# Mutating a helical minibinder against a bacterial nucleotidyl transferase domain

The surface covered by the binder was a largely helical patch on a bacterial polymerase nucleotidyl transferase domain-containing protein. Leucine, isoleucine and tryptophan side chains lay among charged residues there, bordered by loops and a short stretch of strand. The binder, a 66-residue miniprotein, rested two helices against it. All structures and outcomes described here were computed rather than measured, and real binding may differ.

Target sequence: MADKLLPYLRALVEQFHPEQVILFGSYAYGEPDEHSDVDLLVVKPVQESRLKDKIAIRAAWWPILLSGSPLSFDLLLANPKEHARRSLAGSAYYKEITEKGLRLV

Starting binder sequence: SEIERLARELMELYRQYQEGREELDRLDAQGDDSEANQRRIARLELRMLRIWDRMEATAHRLAAAQ

A model of the two together, with the target as the first chain:
């Protein structure tokens, strides 16, 4: 799994310079299979909208899809102020991400 | 062949995705902040995310067929 994830992380870091990338869900603290989504929380300034930022990240990942080792992702984006607020006063879901997730960046 | 069909599908989906990105850039460059335009942009963004979901699914099927 780490070998397949590294190209995606490299592209994300090199092109978008996120403050944090947190792996959560089954790949972090569950039992993933080959069909499980990789759940990532990306903490970075939101440029225009979360949807447009997700679109840009996915476009950067296109060459990796062509490589024959695709992963499927479920992306959450938060700007740093939002991340700080939700880590302290957010939902149980968000606190689980920050407490049990694996910080990759 | 199934591999050729899946590869063509993936390339067509990518073409649609890139066309959507170009349209988003045009809409943003116009600077139209109206509610109607914001809704148009949001709908296009959601459509593009659905295209990406299909691209991922197609890519997985292509990898499995090889």

Each step mutated the running best, initially the starting design, and was judged against it.

## Step 1: Y14->H

For binding to the target, Y14->H was predicted to be beneficial, and it entered the running best. In the binder's first helix, Y14 had packed against target W62, and histidine did the same, while binder L49 lost its contact with target R58. The smaller ring may have fitted more comfortably beside the tryptophan, but the contacts alone did not explain the gain.

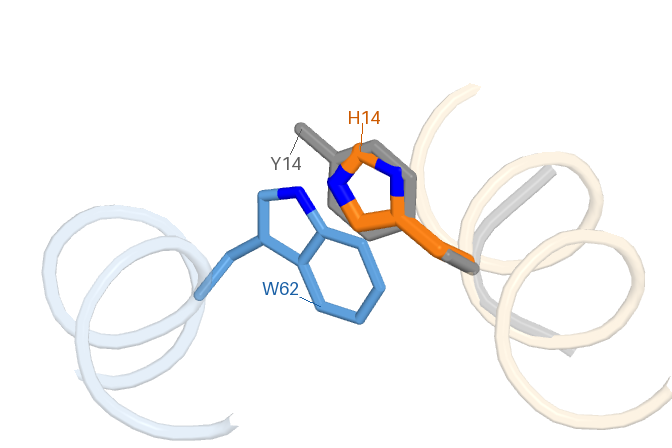
Binder Y14->H beside target W62, with the old side chain in gray, the new one in orange and the target in blue. In every panel, a dashed line is a polar contact in that particular model; the text goes by what most predictions agree on, which may be fewer bonds.

## Step 2: L10->Y and D25->P

When L10->Y and D25->P were put into the binder, predicted affinity fell sharply, and both were discarded. L10 had packed on target W62 and L66, and D25 had formed a salt bridge with target K52. The mutant could not be placed reliably on the target. Proline removes the charge and tends to disrupt a helix, while tyrosine adds bulk, so either could have been responsible.

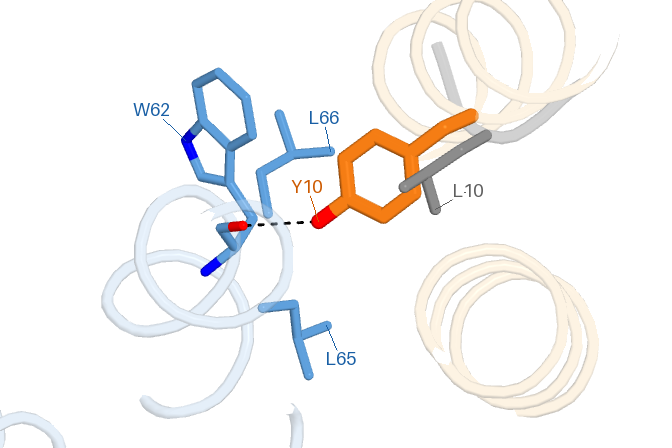
Binder L10->Y with target W62, L65 and L66.

## Step 3: D28->E

The binder was next modified through D28->E, and its predicted affinity held steady, so the running best was unchanged. Both acids formed a salt bridge with target K52 and lay near the like charge of target E48. The longer glutamate also packed against K52, but the balance of attraction and repulsion presumably remained much the same.

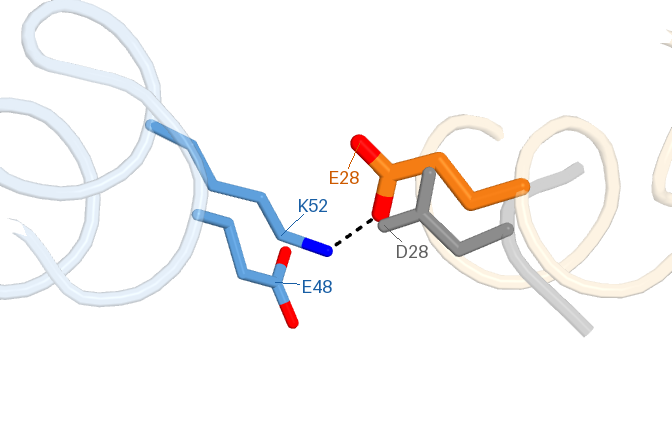
Binder D28->E with target E48 and K52.

## Step 4: D28->R and W52->Y

For binding, D28->R with W52->Y was predicted to be very harmful, and neither was kept. No dependable bound arrangement emerged. Arginine replaced an acidic partner of target K52 with a positive charge. In the second helix, tyrosine offered less surface than W52, which had spanned target R58, W61 and L65. Both were plausible causes, and this step could not separate them.

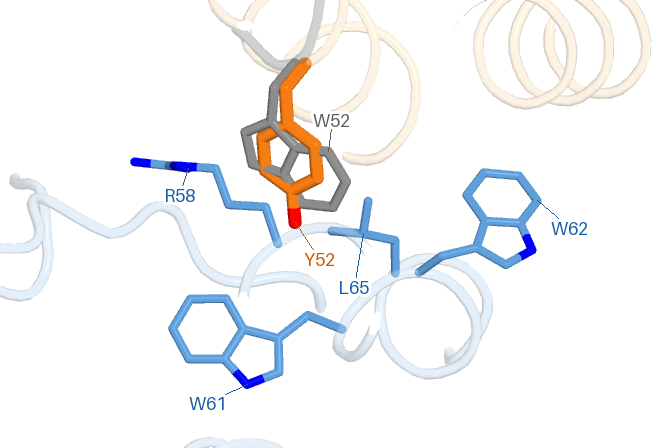
Binder W52->Y with target R58, W61, W62 and L65.

## Step 5: L24->F and E45->D

With L24->F and E45->D in the binder, expected affinity dropped steeply, and the pair was rejected. L24 had only grazed target K52 and I55, whereas phenylalanine packed against both and against L51. E45 had hydrogen-bonded to target S49 and packed on L51 and I55, but the shorter aspartate retained only L51. Elsewhere, binder H14 gained a hydrogen bond to target W62, and binder L49 lost target L51. Crowding at position 24, reduced reach at 45, or both may have outweighed the new contacts.

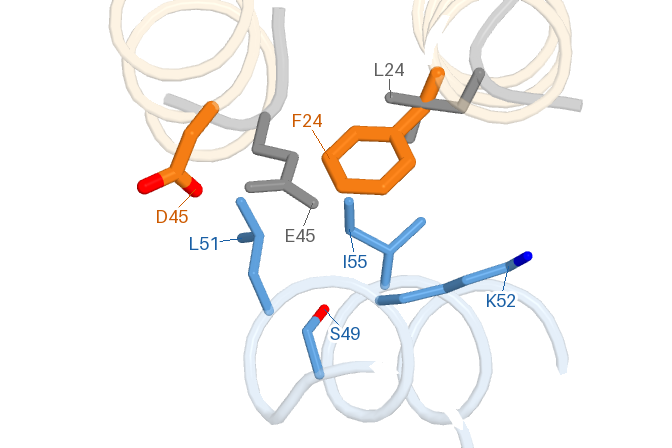
Binder E45->D and L24->F with target S49, L51, K52 and I55.

## Step 6: D28->E and E45->M

The binder then received D28->E and E45->M, and its predicted affinity rose, so both joined the running best. E28 again kept the salt bridge to target K52 and packed against it. M45 gave up the hydrogen bond to target S49 but still packed on L51 and I55. Since D28->E alone had made little difference, the methionine was the likely source of the gain. A flexible, nonpolar chain probably suited those two aliphatic residues better than a carboxylate, which is costly to withdraw from water.

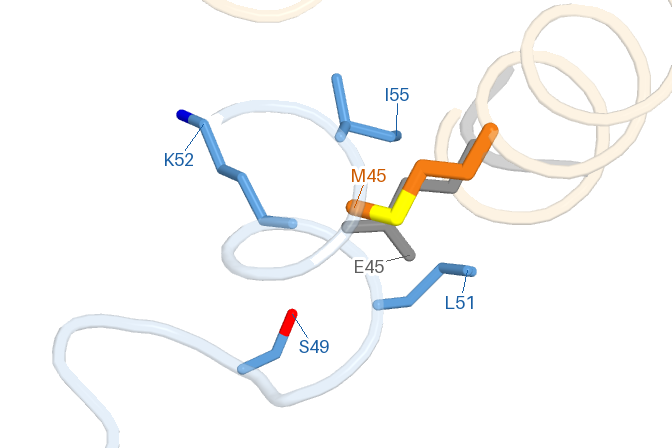
Binder E45->M with target S49, L51, K52 and I55.

## Step 7: M45->F

For binding to the target, M45->F was computed to be harmful, and methionine stayed. The ring packed on the same target residues, L51 and I55. However, binder D25 now lay near the like charge of target E48, and binder H60 lost its contact with target L71. The rigid ring may have shifted the binder slightly, suggesting that shape mattered here as well as hydrophobicity.

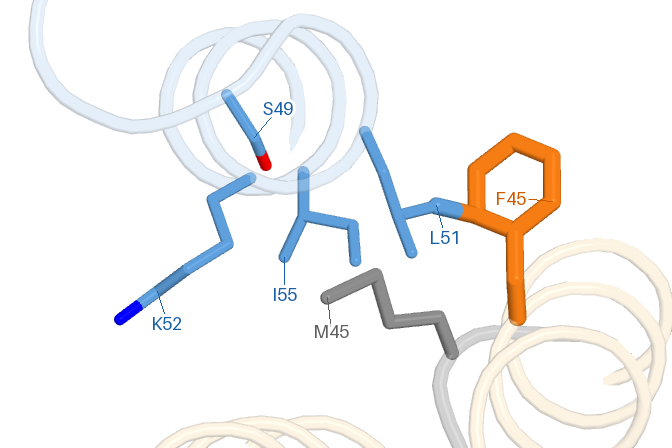
Binder M45->F with target S49, L51, K52 and I55.

## Step 8: Y17->R

When Y17->R was introduced, predicted affinity fell drastically, and the mutation was dropped. Y17, in the first helix, had packed on target I55 and A59 and hydrogen-bonded to the backbone of I55. With arginine, the position of the binder on the target became uncertain. A positive charge was probably ill suited to this nonpolar spot, particularly with target R58 nearby.

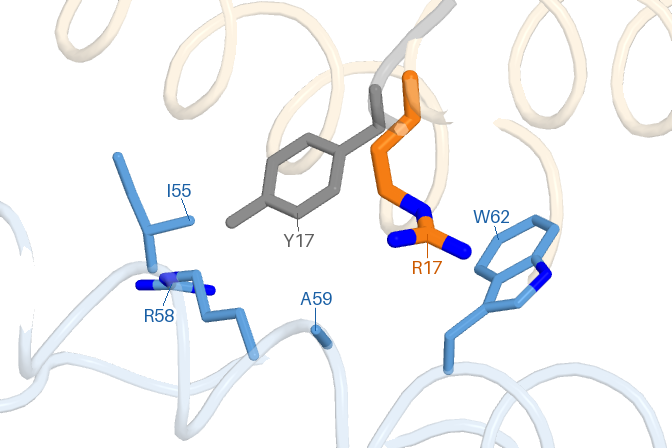
Binder Y17->R with target I55, R58, A59 and W62.

## Step 9: Y17->F

The same position was modified through Y17->F, and predicted affinity rose, making this the running best. Phenylalanine preserved the packing on target I55 and A59 without the backbone hydrogen bond. Binder E56 gained a salt bridge with target R58, while binder R21 lost contact with target I55. Together with the arginine result, this suggested that the nonpolar ring was the useful part of the tyrosine, and that its hydroxyl did not repay the cost of burial.

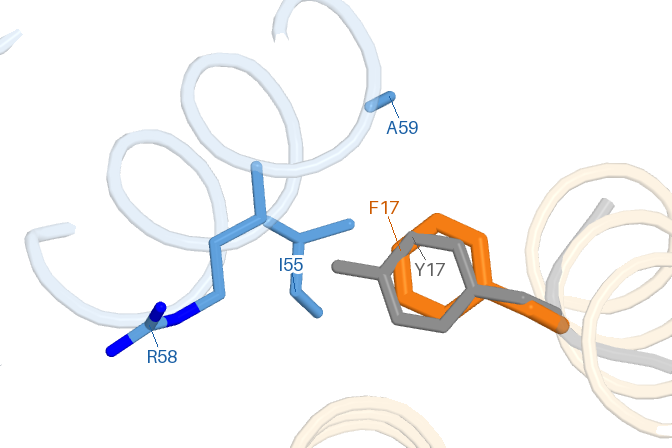
Binder Y17->F with target I55, R58 and A59.

## Step 10: L10->F

For binding, L10->F was predicted to be detrimental, so leucine was retained. L10 had packed on target W62, and phenylalanine extended this to L65 and L66. Binder E56 and A63 also gained contacts with target L65 and G68, respectively. In exchange, binder M55 lost target W62, and the salt bridge from binder E56 to target R58 disappeared. The larger side chain seemed to have broadened its own contacts at the expense of the second helix's fit.

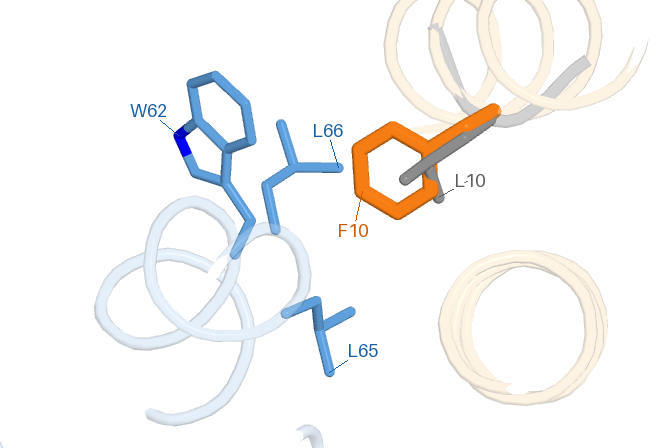
Binder L10->F with target W62, L65 and L66.

## Step 11: E35->P

When E35->P was put into the binder, predicted affinity held, and the running best stayed as it was. Neither residue made a consistent contact with the target. Position 35 lay at the beginning of the second helix, where proline is generally tolerated because a first turn needs no backbone NH donors.

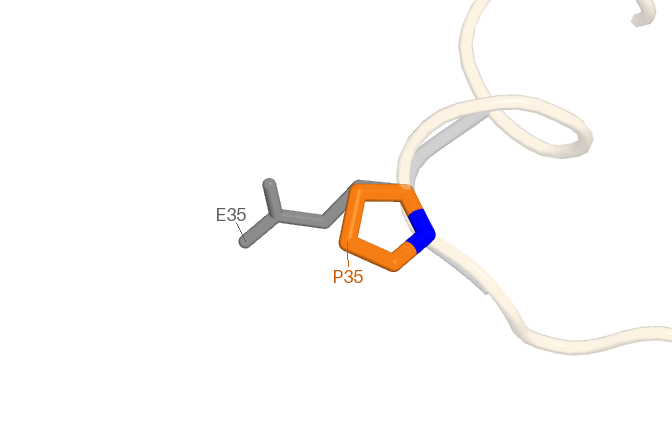
Binder E35->P, with no target residue close enough to be drawn.

## Step 12: R21->M and M45->I

The binder was altered through R21->M and M45->I, and its expected affinity fell steeply, so neither was adopted. R21 had packed on target A59, whereas methionine touched I55 instead. I45 contacted target L51, K52 and I55, just as M45 had in the running best. These modest differences did not explain so large a loss. The removal of a charge at 21 or the stiffer, branched chain at 45 may have contributed.

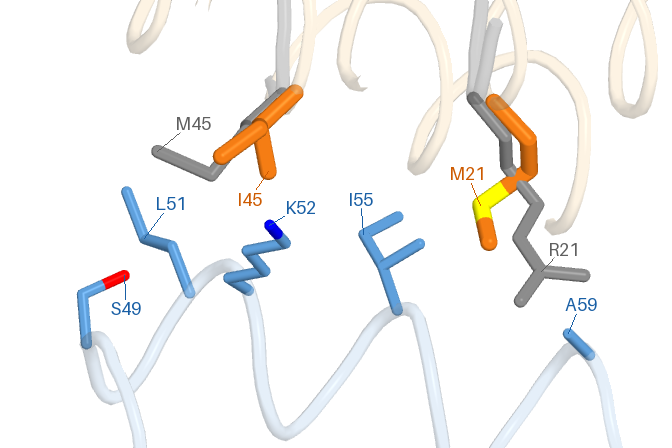
Binder M45->I and R21->M with target S49, L51, K52, I55 and A59.

## Step 13: D53->S

For binding to the target, D53->S was predicted to be inconsequential, and it was not carried forward. Although next to binder W52 in the second helix, neither aspartate nor serine engaged the target steadily, which probably explained why the charge was dispensable.

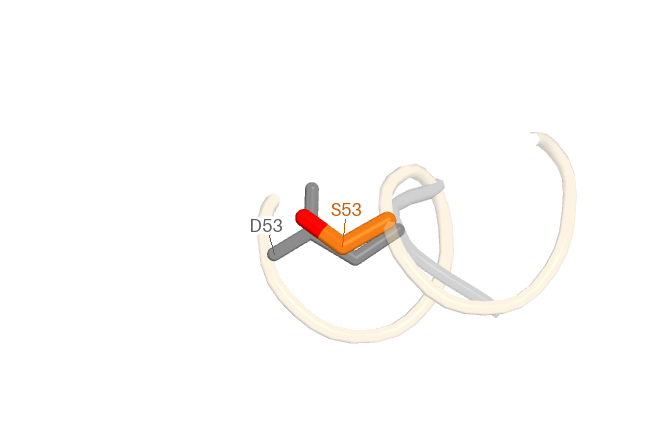
Binder D53->S, with no target residue near enough to be shown.

## Step 14: L10->I and L49->K

When L10->I and L49->K were introduced, computed affinity dropped sharply, and both were rejected. I10 kept the contact with target W62 and added L66. L49 had packed on target I55, but lysine found no lasting partner, and binder L46 lost target L51. Binder R21 and D25 regained their contacts with target I55 and K52, respectively. Placing a positive charge by a nonpolar patch flanked by basic residues seemed the likelier cause, although neither mutation was tested alone.

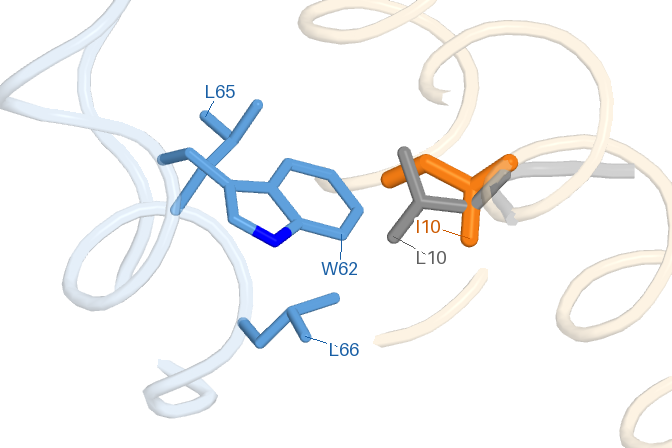
Binder L10->I with target W62, L65 and L66.

## Step 15: A7->F, E12->S and M48->I

The binder was modified through A7->F, E12->S and M48->I, and its predicted affinity rose, so all three entered the running best. Unlike A7, F7 reached the target, though it only brushed L66. Position 12 made no steady contact before or after. I48 packed on target I55 as methionine had, and binder R21 also came into contact with that residue. Closer nonpolar packing may have helped, but no single mutation could be credited.

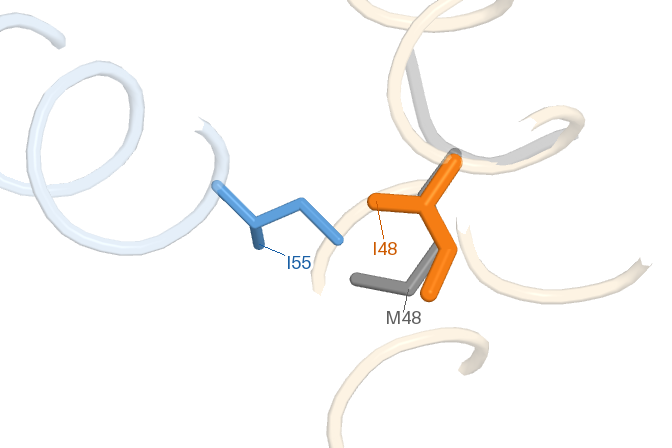
Binder M48->I with target I55.

## Step 16: I48->S

For binding, I48->S was predicted to be harmful, and isoleucine was kept. Serine still touched target I55, so the loss did not reflect a missing partner. A small polar side chain presumably covered I55 less well than isoleucine had.

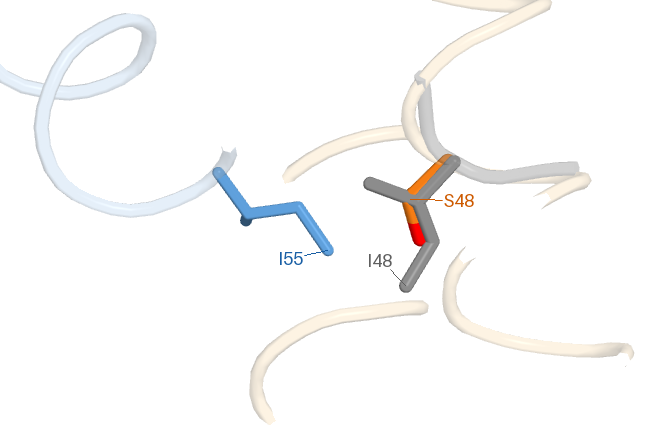
Binder I48->S with target I55.

## The final design

The best design overall came from step 15 and carried A7->F, E12->S, Y14->H, Y17->F, D28->E, E45->M and M48->I. It was predicted to bind far better than the starting design, with a confidently modelled interface.

Final binder sequence: SEIERLFRELMSLHRQFQEGREELDRLEAQGDDSEANQRRIARLMLRILRIWDRMEATAHRLAAAQ

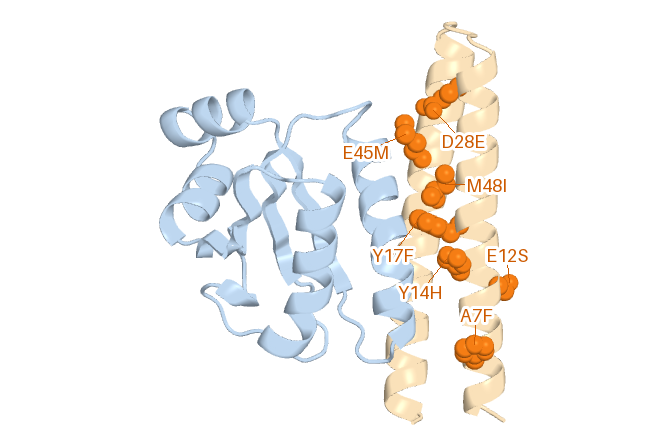
The final complex, with the target in pale blue, the binder in pale orange and the side chains that differ from the start as orange spheres.

## What the predictions favored for this target

The predictions favored well-fitted nonpolar side chains around target L51, I55 and A59: phenylalanine at binder position 17, flexible methionine at 45, isoleucine at 48 and, less certainly, leucine at 49. At 17 and 45, the preferred residues even gave up hydrogen bonds. Around target W62, the preference was for moderate size, with leucine at binder position 10 and histidine at 14. Binder W52 spanned target R58, W61, W62 and L65, although its contribution was never isolated.

Polar contacts completed the modelled interface. Acids at binder positions 25 and 28 paired with target K52, with either acid serving at 28. Binder E56 paired with target R58, and binder H60 hydrogen-bonded to target S72, though neither was varied. Binder positions 35 and 53 tolerated the changes tried.

The predictions argued against arginine at binder position 17, serine at 48 and phenylalanine at 10 or 45. Paired mutations also cast doubt on positive charge at 28 or 49, proline at 25 and a smaller ring at 52. Additional contacts were not enough in themselves, and the favored side chains appeared to be those that covered the target's nonpolar surface without disturbing their neighbors.